# Editing a minibinder against a MoaD/ThiS family protein

The target was a MoaD/ThiS family protein from Litoribacter, or possibly one domain of it: MEIILNNTPKSLPQYEQISAAELVSVTFPNNGKGIALAIENQVIPRNKWTETIIRDSAKVVVFKATQGG

The starting binder was an 84-residue helical design: SLKDVREMIEELEKEIDNLEENIKKMPGFPDYDEIKNLLKKAKKILKKIKKKAKKVKSEKDEELHDLIHQAMNAPKKIVDILNQ

Computed backbone of the complex, before any changes:
Amino acid sequence: MEIILNNTPKSLPQYEQISAAELVSVTFPNNGKGIALAIENQVIPRNKWTETIIRDSAKVVVFKATQGG
Amino acid sequence: SLKDVREMIEELEKEIDNLEENIKKMPGFPDYDEIKNLLKKAKKILKKIKKKAKKVKSEKDEELHDLIHQAMNAPKKIVDILNQ
Repeated sequence: MEIILNNTPKSLPQYEQISAAELVSVTFPNNGKGIALAIENQVIPRNKWTETIIRDSAKVVVFKATQGG
Repeated sequence: SLKDVREMIEELEKEIDNLEENIKKMPGFPDYDEIKNLLKKAKKILKKIKKKAKKVKSEKDEELHDLIHQAMNAPKKIVDILNQ
């Protein structure tokens, strides 16, 4: 499948569908610490990531807070 | 290095700009006023960071690092709010 991640196409050839939790796990370290998600301009709280299925061609926005140096 | 500090400032600016641009697309969010105020404060501090960064000779400048830490608090708080 393919999604639009922060305005950039991202190929996920191993998946026919992916949950928000799975997307975070394969894309970011530390179980998505410091991350918030919106899918099709709707914020998906962390406690709903597992139950949220991302459709093919979905627009996904990642909000990341830098943890500092 | 000063290059690394400038890259950190650029990334922080991108984080703040991304938050502002995308939050505007999500009207009706219950904590919108709080998020808007955090962004306003962060952008004000970012202006100070950019001015200070032009004048420093050392990556270890204490005032610059303090300002960067202050500006970084806004994205952290916003991410926490979005995940409530």

The site centered on the target strand from V61 to K64, which leads into a tail running from A65 to G69. Beside it lay a largely nonpolar surface made of G34, I35, A36, A38 and V43, with R46 at the edge. The binder met this site with helix 1, the loop after it, and helix 3.

All structures and effects described here came from computation, not from experiment.

## Trial 1: P75Q

Binder P75, in helix 3, rested against target A65. Replacing it with glutamine was predicted to be beneficial, and this design became the current lead.

Q75 kept that contact, lay against target T66, and hydrogen bonded to the backbone of K64 and to both the backbone and side chain of T66. Binder E15 traded its bond to the T66 side chain for one to the K64 backbone. Glutamine's amide can both donate and accept hydrogen bonds, which probably suited this exposed stretch of main chain. Removing a proline may also have steadied the helix.

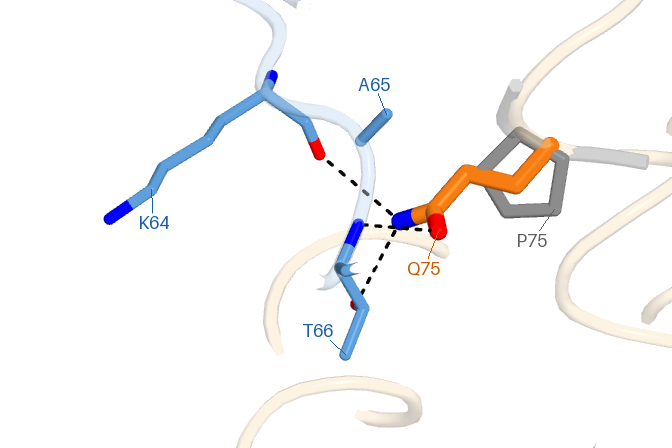
P75Q near target K64, A65 and T66, with the old side chain in gray, the new one in orange and target residues in blue. Only one of the repeated predictions is pictured each time, with dashes for its possible hydrogen bonds; the text goes by what most predictions agree on, which may be fewer bonds.

## Trial 2: E11F

In helix 1, binder E11 leaned on target T66. A phenylalanine here was computed to be unfavorable.

The ring reached target K64 as well as T66, but binder Q75 no longer sat against T66. A bulky aromatic group may have crowded this polar corner, costing more than the added contact was worth.

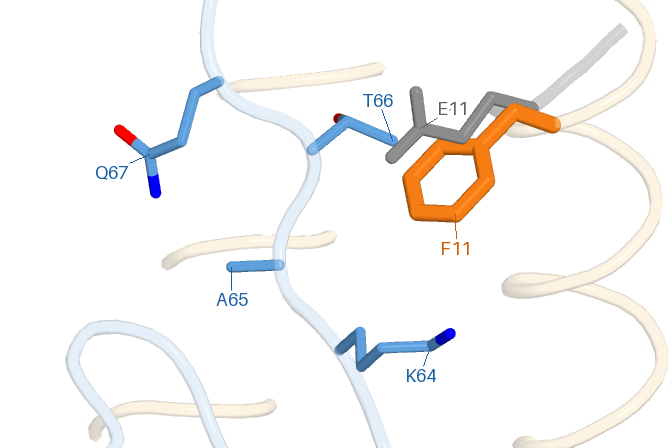
E11F beside target K64, A65, T66 and Q67.

## Trial 3: L12G

Binder L12 only grazed target T66. With glycine in its place, the design was predicted to bind worse.

G12 made no lasting contact with the target, and Q75 again lost its packing against T66. Since the leucine had touched so little, the cost may have been structural: glycine tends to loosen a helix.

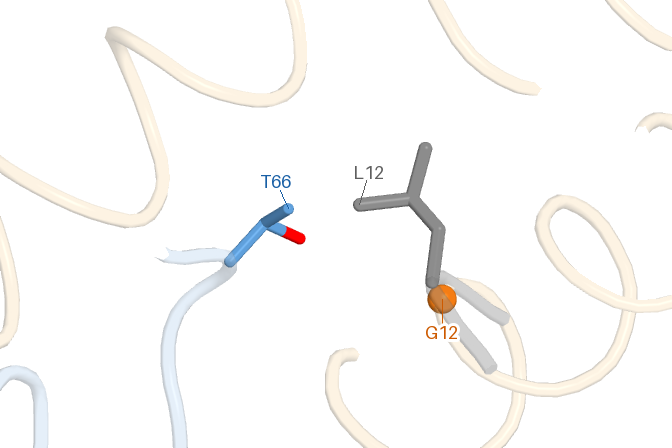
L12G and target T66.

## Trial 4: N18L and L19Q

Binder N18 hydrogen bonded to the backbone of target V62, and both it and its neighbor L19 lay against target F63. Together, the edits were predicted to be strongly deleterious.

L18 merely brushed target N6 and V62. Q19 stayed on F63 and bonded to the K64 backbone, but binder E15 and Q75 both lost their own bonds to that backbone. The pair removed a hydrogen-bonding group from the strand edge and put a polar one against an aromatic ring, and either could have hurt.

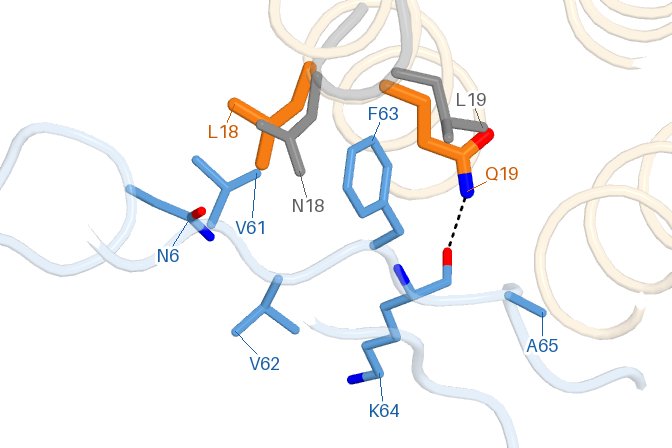
N18L and L19Q among target N6, V61, V62, F63, K64 and A65.

## Trial 5: L19Q

This trial changed only binder L19, the leucine against target F63. The result was computed to be highly unfavorable.

Q19 made just glancing contact with target F63 and K64. Binder Q75 lost its bond to the K64 backbone and its packing against A65 and T66. L19Q was thus enough to cause a large predicted loss without N18L, probably because F63 needed a nonpolar partner to hold helix 1 in position.

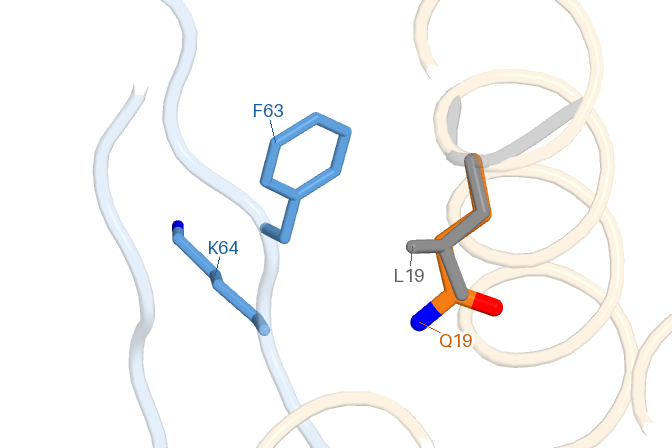
L19Q next to target F63 and K64.

## Trial 6: N22S

Binder N22 spanned target V61 and F63. The serine variant was predicted to bind much worse.

S22 still touched F63 but fell short of V61. Helix 3 was affected too, as binder V79 left target G34 and binder N83 lost its bond to the R46 backbone. The shorter side chain likely left a gap over the strand and let the binder settle differently.

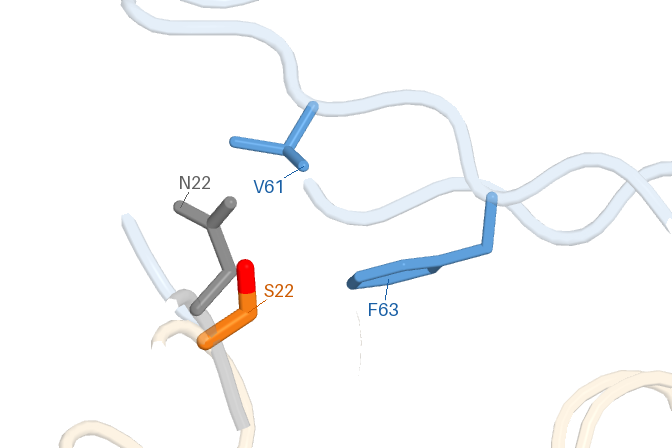
N22S with target V61 and F63.

## Trial 7: M8F and L12F

Binder M8 skimmed target T66, Q67 and G68, while L12 made light contact with T66. Turning both into phenylalanine was predicted to be neutral, so the current lead stayed.

F8 sat more fully against those same tail residues, and F12 against T66. Covering a small, polar and probably mobile tail with aromatic rings may simply have offered little reward.

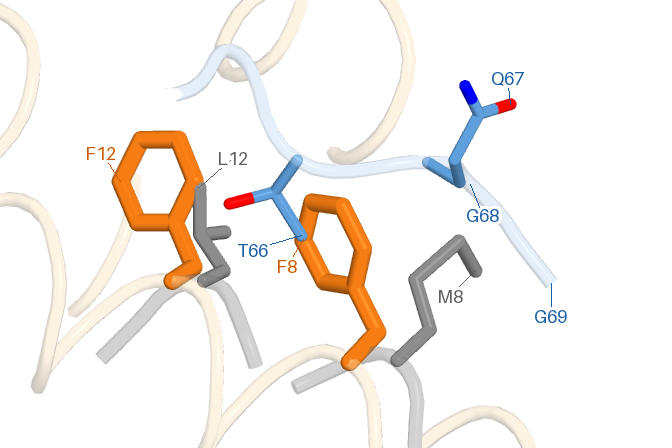
M8F and L12F along target T66, Q67, G68 and G69.

## Trial 8: E11G and E15L

Binder E11 touched target T66, and E15 lay along target K64 and hydrogen bonded to its backbone. This combination was computed to be very unfavorable.

The binder could not be placed on the target with confidence, so there were no new contacts to interpret. Glycine may have weakened the helix, and leucine could not replace the glutamate's hydrogen bond, but the trial did not separate these possibilities.

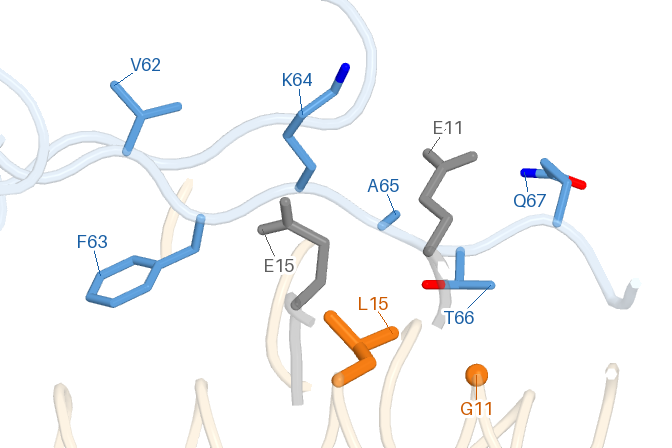
E15L and E11G, with target V62, F63, K64, A65, T66 and Q67.

## Trial 9: E15D

Binder E15, the partner of the target K64 backbone, was shortened to aspartate. The edit was predicted to be neutral and was not carried forward.

D15 formed a salt bridge with K64, and it touched and hydrogen bonded to T66. Binder N22 took over from N18 in bonding to the target V62 backbone, while Q75 lost its bond to the K64 backbone. Gains and losses apparently balanced, suggesting that either acidic side chain could serve here.

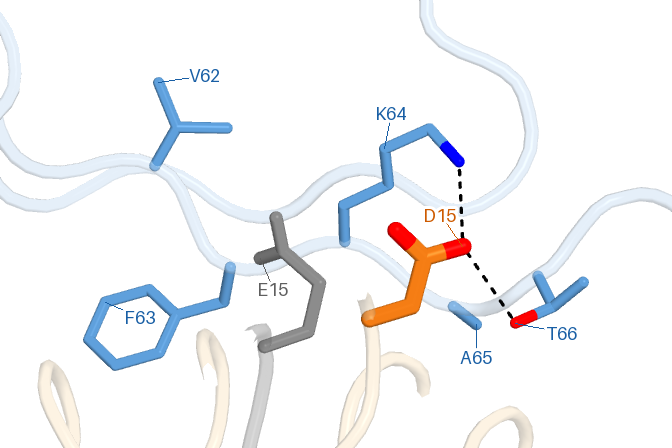
E15D facing target V62, F63, K64, A65 and T66.

## Trial 10: E15R and N83V

Binder E15 bonded to the target K64 backbone. Near the end of helix 3, binder N83 bonded to the backbones of target I35 and R46 and rested against A36 and R46. With arginine and valine at these positions, the design was predicted to bind far worse.

R15 found hydrogen bonds to T66 and the A65 backbone, but brought a positive charge close to K64. V83 stayed against A36 and R46 and bonded to R46 through its own main chain, while the bond to I35 disappeared. Charge repulsion and the missing amide were both plausible causes.

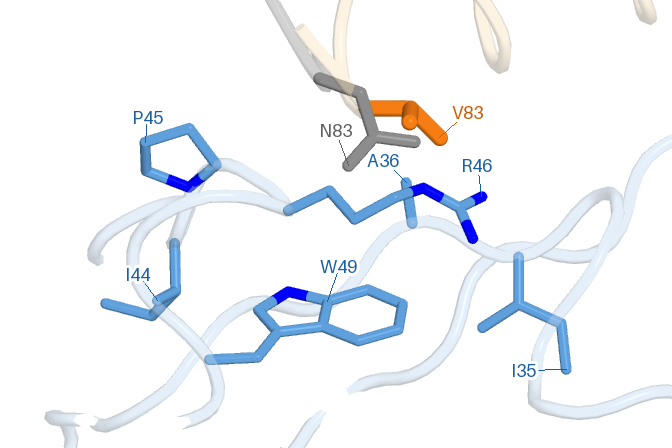
N83V near target I35, A36, I44, P45, R46 and W49.

## Trial 11: N18E

Binder N18 touched target F63 and bonded to the V62 backbone. Glutamate was predicted to be strongly deleterious here.

E18 had no stable contact with the target. Binder N22 picked up a bond to V62 and E15 formed a salt bridge with K64, but both E15 and Q75 let go of the K64 backbone. Glutamate is longer than asparagine and its carboxylate cannot donate a hydrogen bond, so it probably matched the strand edge poorly. A similar rearrangement had been tolerated with E15D, which kept the asparagine, so the contacts explained only part of the loss.

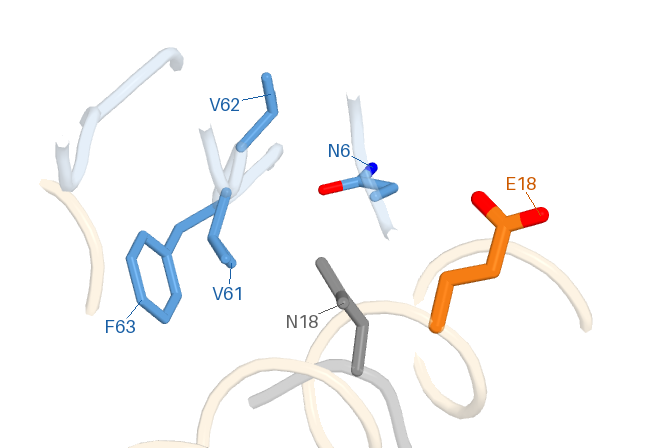
N18E alongside target N6, V61, V62 and F63.

## Trial 12: F29M

Binder F29, in the loop after helix 1, had touched target V43 in the starting design but made no consistent contact in the current lead. Methionine was computed to be favorable, and the variant became the current lead.

M29 settled against V43, and nearby binder M26 gained contact with target Q42 and V43. A flexible nonpolar chain probably fitted this patch more easily than a rigid ring did.

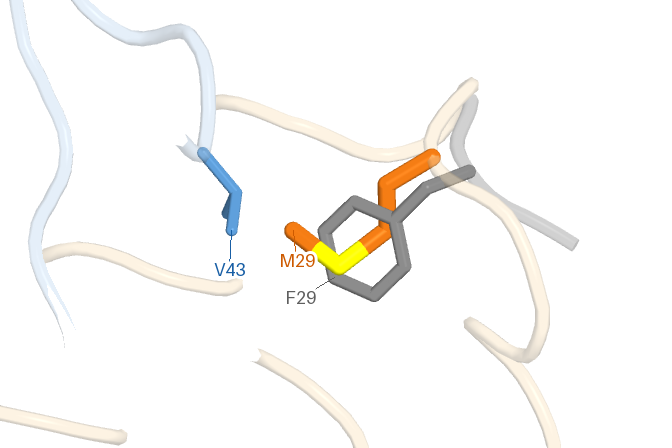
F29M and target V43.

## Trial 13: L12H and E15L

In the current lead, binder L12 rested on target T66 and E15 bonded to the K64 backbone. The two edits together were predicted to be severely deleterious.

H12 lost touch with the target, L15 only brushed V62 and T66, and binder N18 lost its bond to the V62 backbone. Both designs containing E15L had fared badly, consistent with a need for an acidic hydrogen-bonding group at position 15, although that edit was never tested alone.

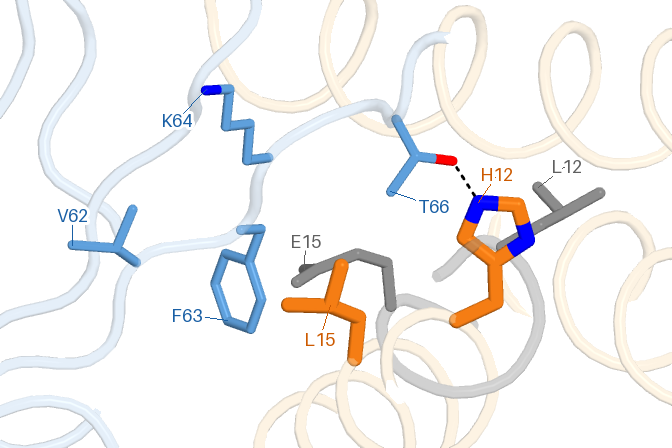
E15L and L12H near target V62, F63, K64 and T66.

## Trial 14: E11A and M26F

Binder E11 sat against target T66, while M26 stretched across target A38, N41, Q42 and V43. The edited design was predicted to bind much worse.

A11 hardly reached T66. F26 kept A38, N41 and V43 and exchanged Q42 for F63. These modest shifts did not explain so large a loss. The ring may have been too rigid for the space, but the alanine could also have contributed.

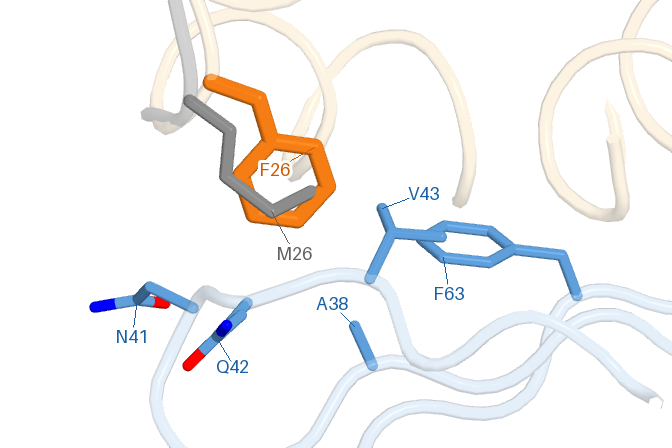
M26F among target A38, N41, Q42, V43 and F63.

## Trial 15: L82F

Binder L82, in helix 3, nestled among target A36, V43 and F63. Enlarging it to phenylalanine was computed to be unfavorable.

F82 touched the same residues, but binder M26 lost contact with target A38 and Q42, and binder M72 with G68. The ring likely overfilled the hollow and displaced other parts of the interface.

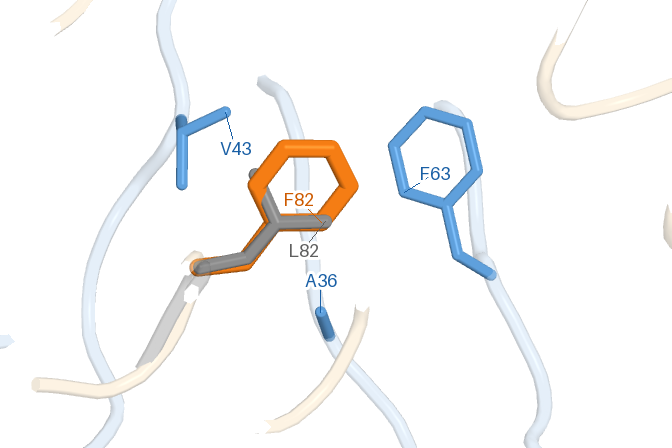
L82F against target A36, V43 and F63.

## Trial 16: I49V and V79I

Binder I49, in helix 2, had no regular contact with the target, whereas binder V79 lay against target G34, I35 and A65. This pair was predicted to be beneficial, and both edits entered the current lead.

V49 remained off the interface. I79 kept the valine's contacts and also reached target K64, while binder M72 lost contact with Q67. Isoleucine's extra carbon may have filled spare room, though an indirect effect of I49V on the fold could not be excluded.

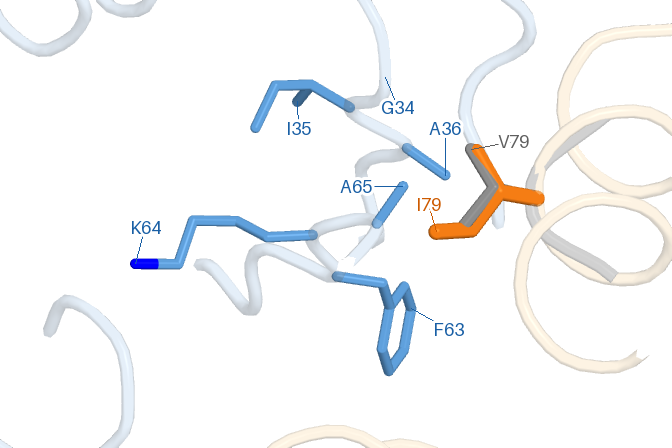
V79I with target G34, I35, A36, F63, K64 and A65.

## Trial 17: E11K

Binder E11, still against target T66, had its charge reversed. Lysine was predicted to be neutral, leaving the current lead unchanged.

K11 made only faint contact with T66. Neither that contact nor the negative charge seemed important, which fitted the idea that phenylalanine's earlier cost came from its bulky ring.

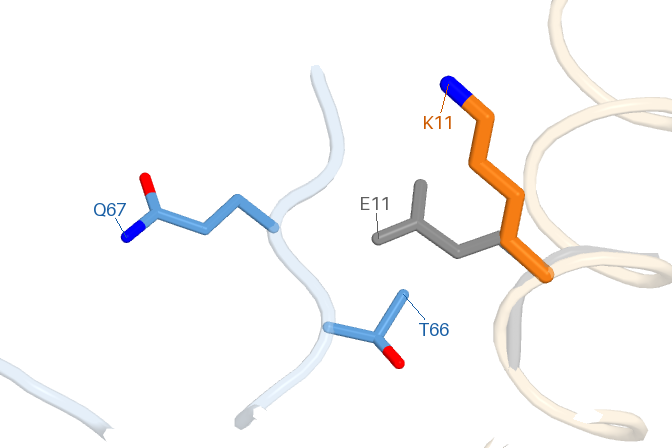
E11K beside target T66 and Q67.

## Trial 18: L82V

Binder L82, in contact with target A36, V43 and F63, was trimmed to valine. This variant was predicted to bind worse.

V82 kept A36 and V43 but could not reach F63. With both a larger and a smaller side chain faring worse, leucine appeared to be about the right size.

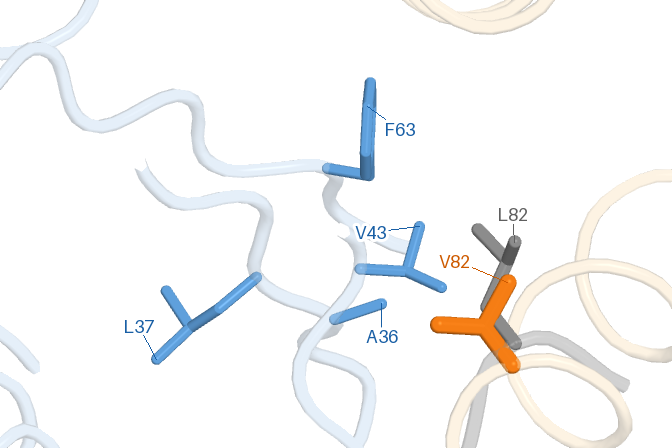
L82V near target A36, L37, V43 and F63.

## The final design

The best design came from trial 16 and carried F29M, I49V, P75Q and V79I: SLKDVREMIEELEKEIDNLEENIKKMPGMPDYDEIKNLLKKAKKILKKVKKKAKKVKSEKDEELHDLIHQAMNAQKKIIDILNQ

It was predicted to bind far better than the starting design, and its interface was modelled with confidence.

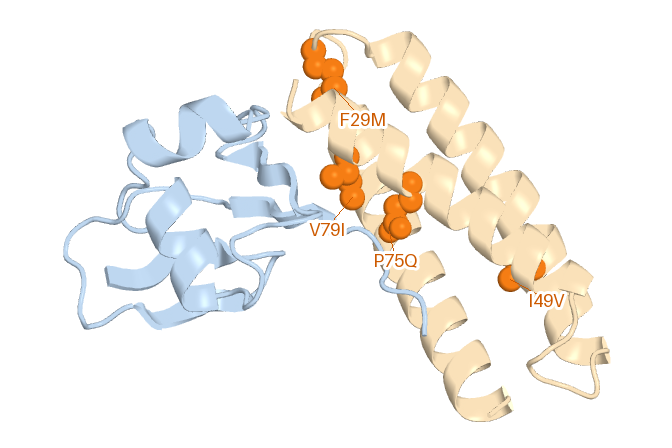
The final complex, with the target in pale blue, the binder in pale orange and side chains that differ from the start as orange spheres.

## What this target wants

The predictions favored hydrogen bonds to the exposed target backbone from V62 to T66. On the binder, that meant asparagine at 18, glutamine at 75, and glutamate or aspartate at 15. Binder N83 also bonded to the backbones of target I35 and R46, though it was never changed alone.

They also favored closely sized packing around target F63 and V43, with binder leucines at 19 and 82, asparagine at 22 and methionine at 29. Methionine at 26 and isoleucine at 79 belonged to the best design, but the evidence for each came from paired edits.

The predictions argued against glycine at binder position 12, glutamate at 18, glutamine at 19, serine at 22, and either phenylalanine or valine at 82. Leucine and arginine at 15 appeared only in strongly unfavorable pairs. Extra aromatic bulk near the target's tail brought no predicted gain at binder positions 8 and 12, and a predicted loss at 11.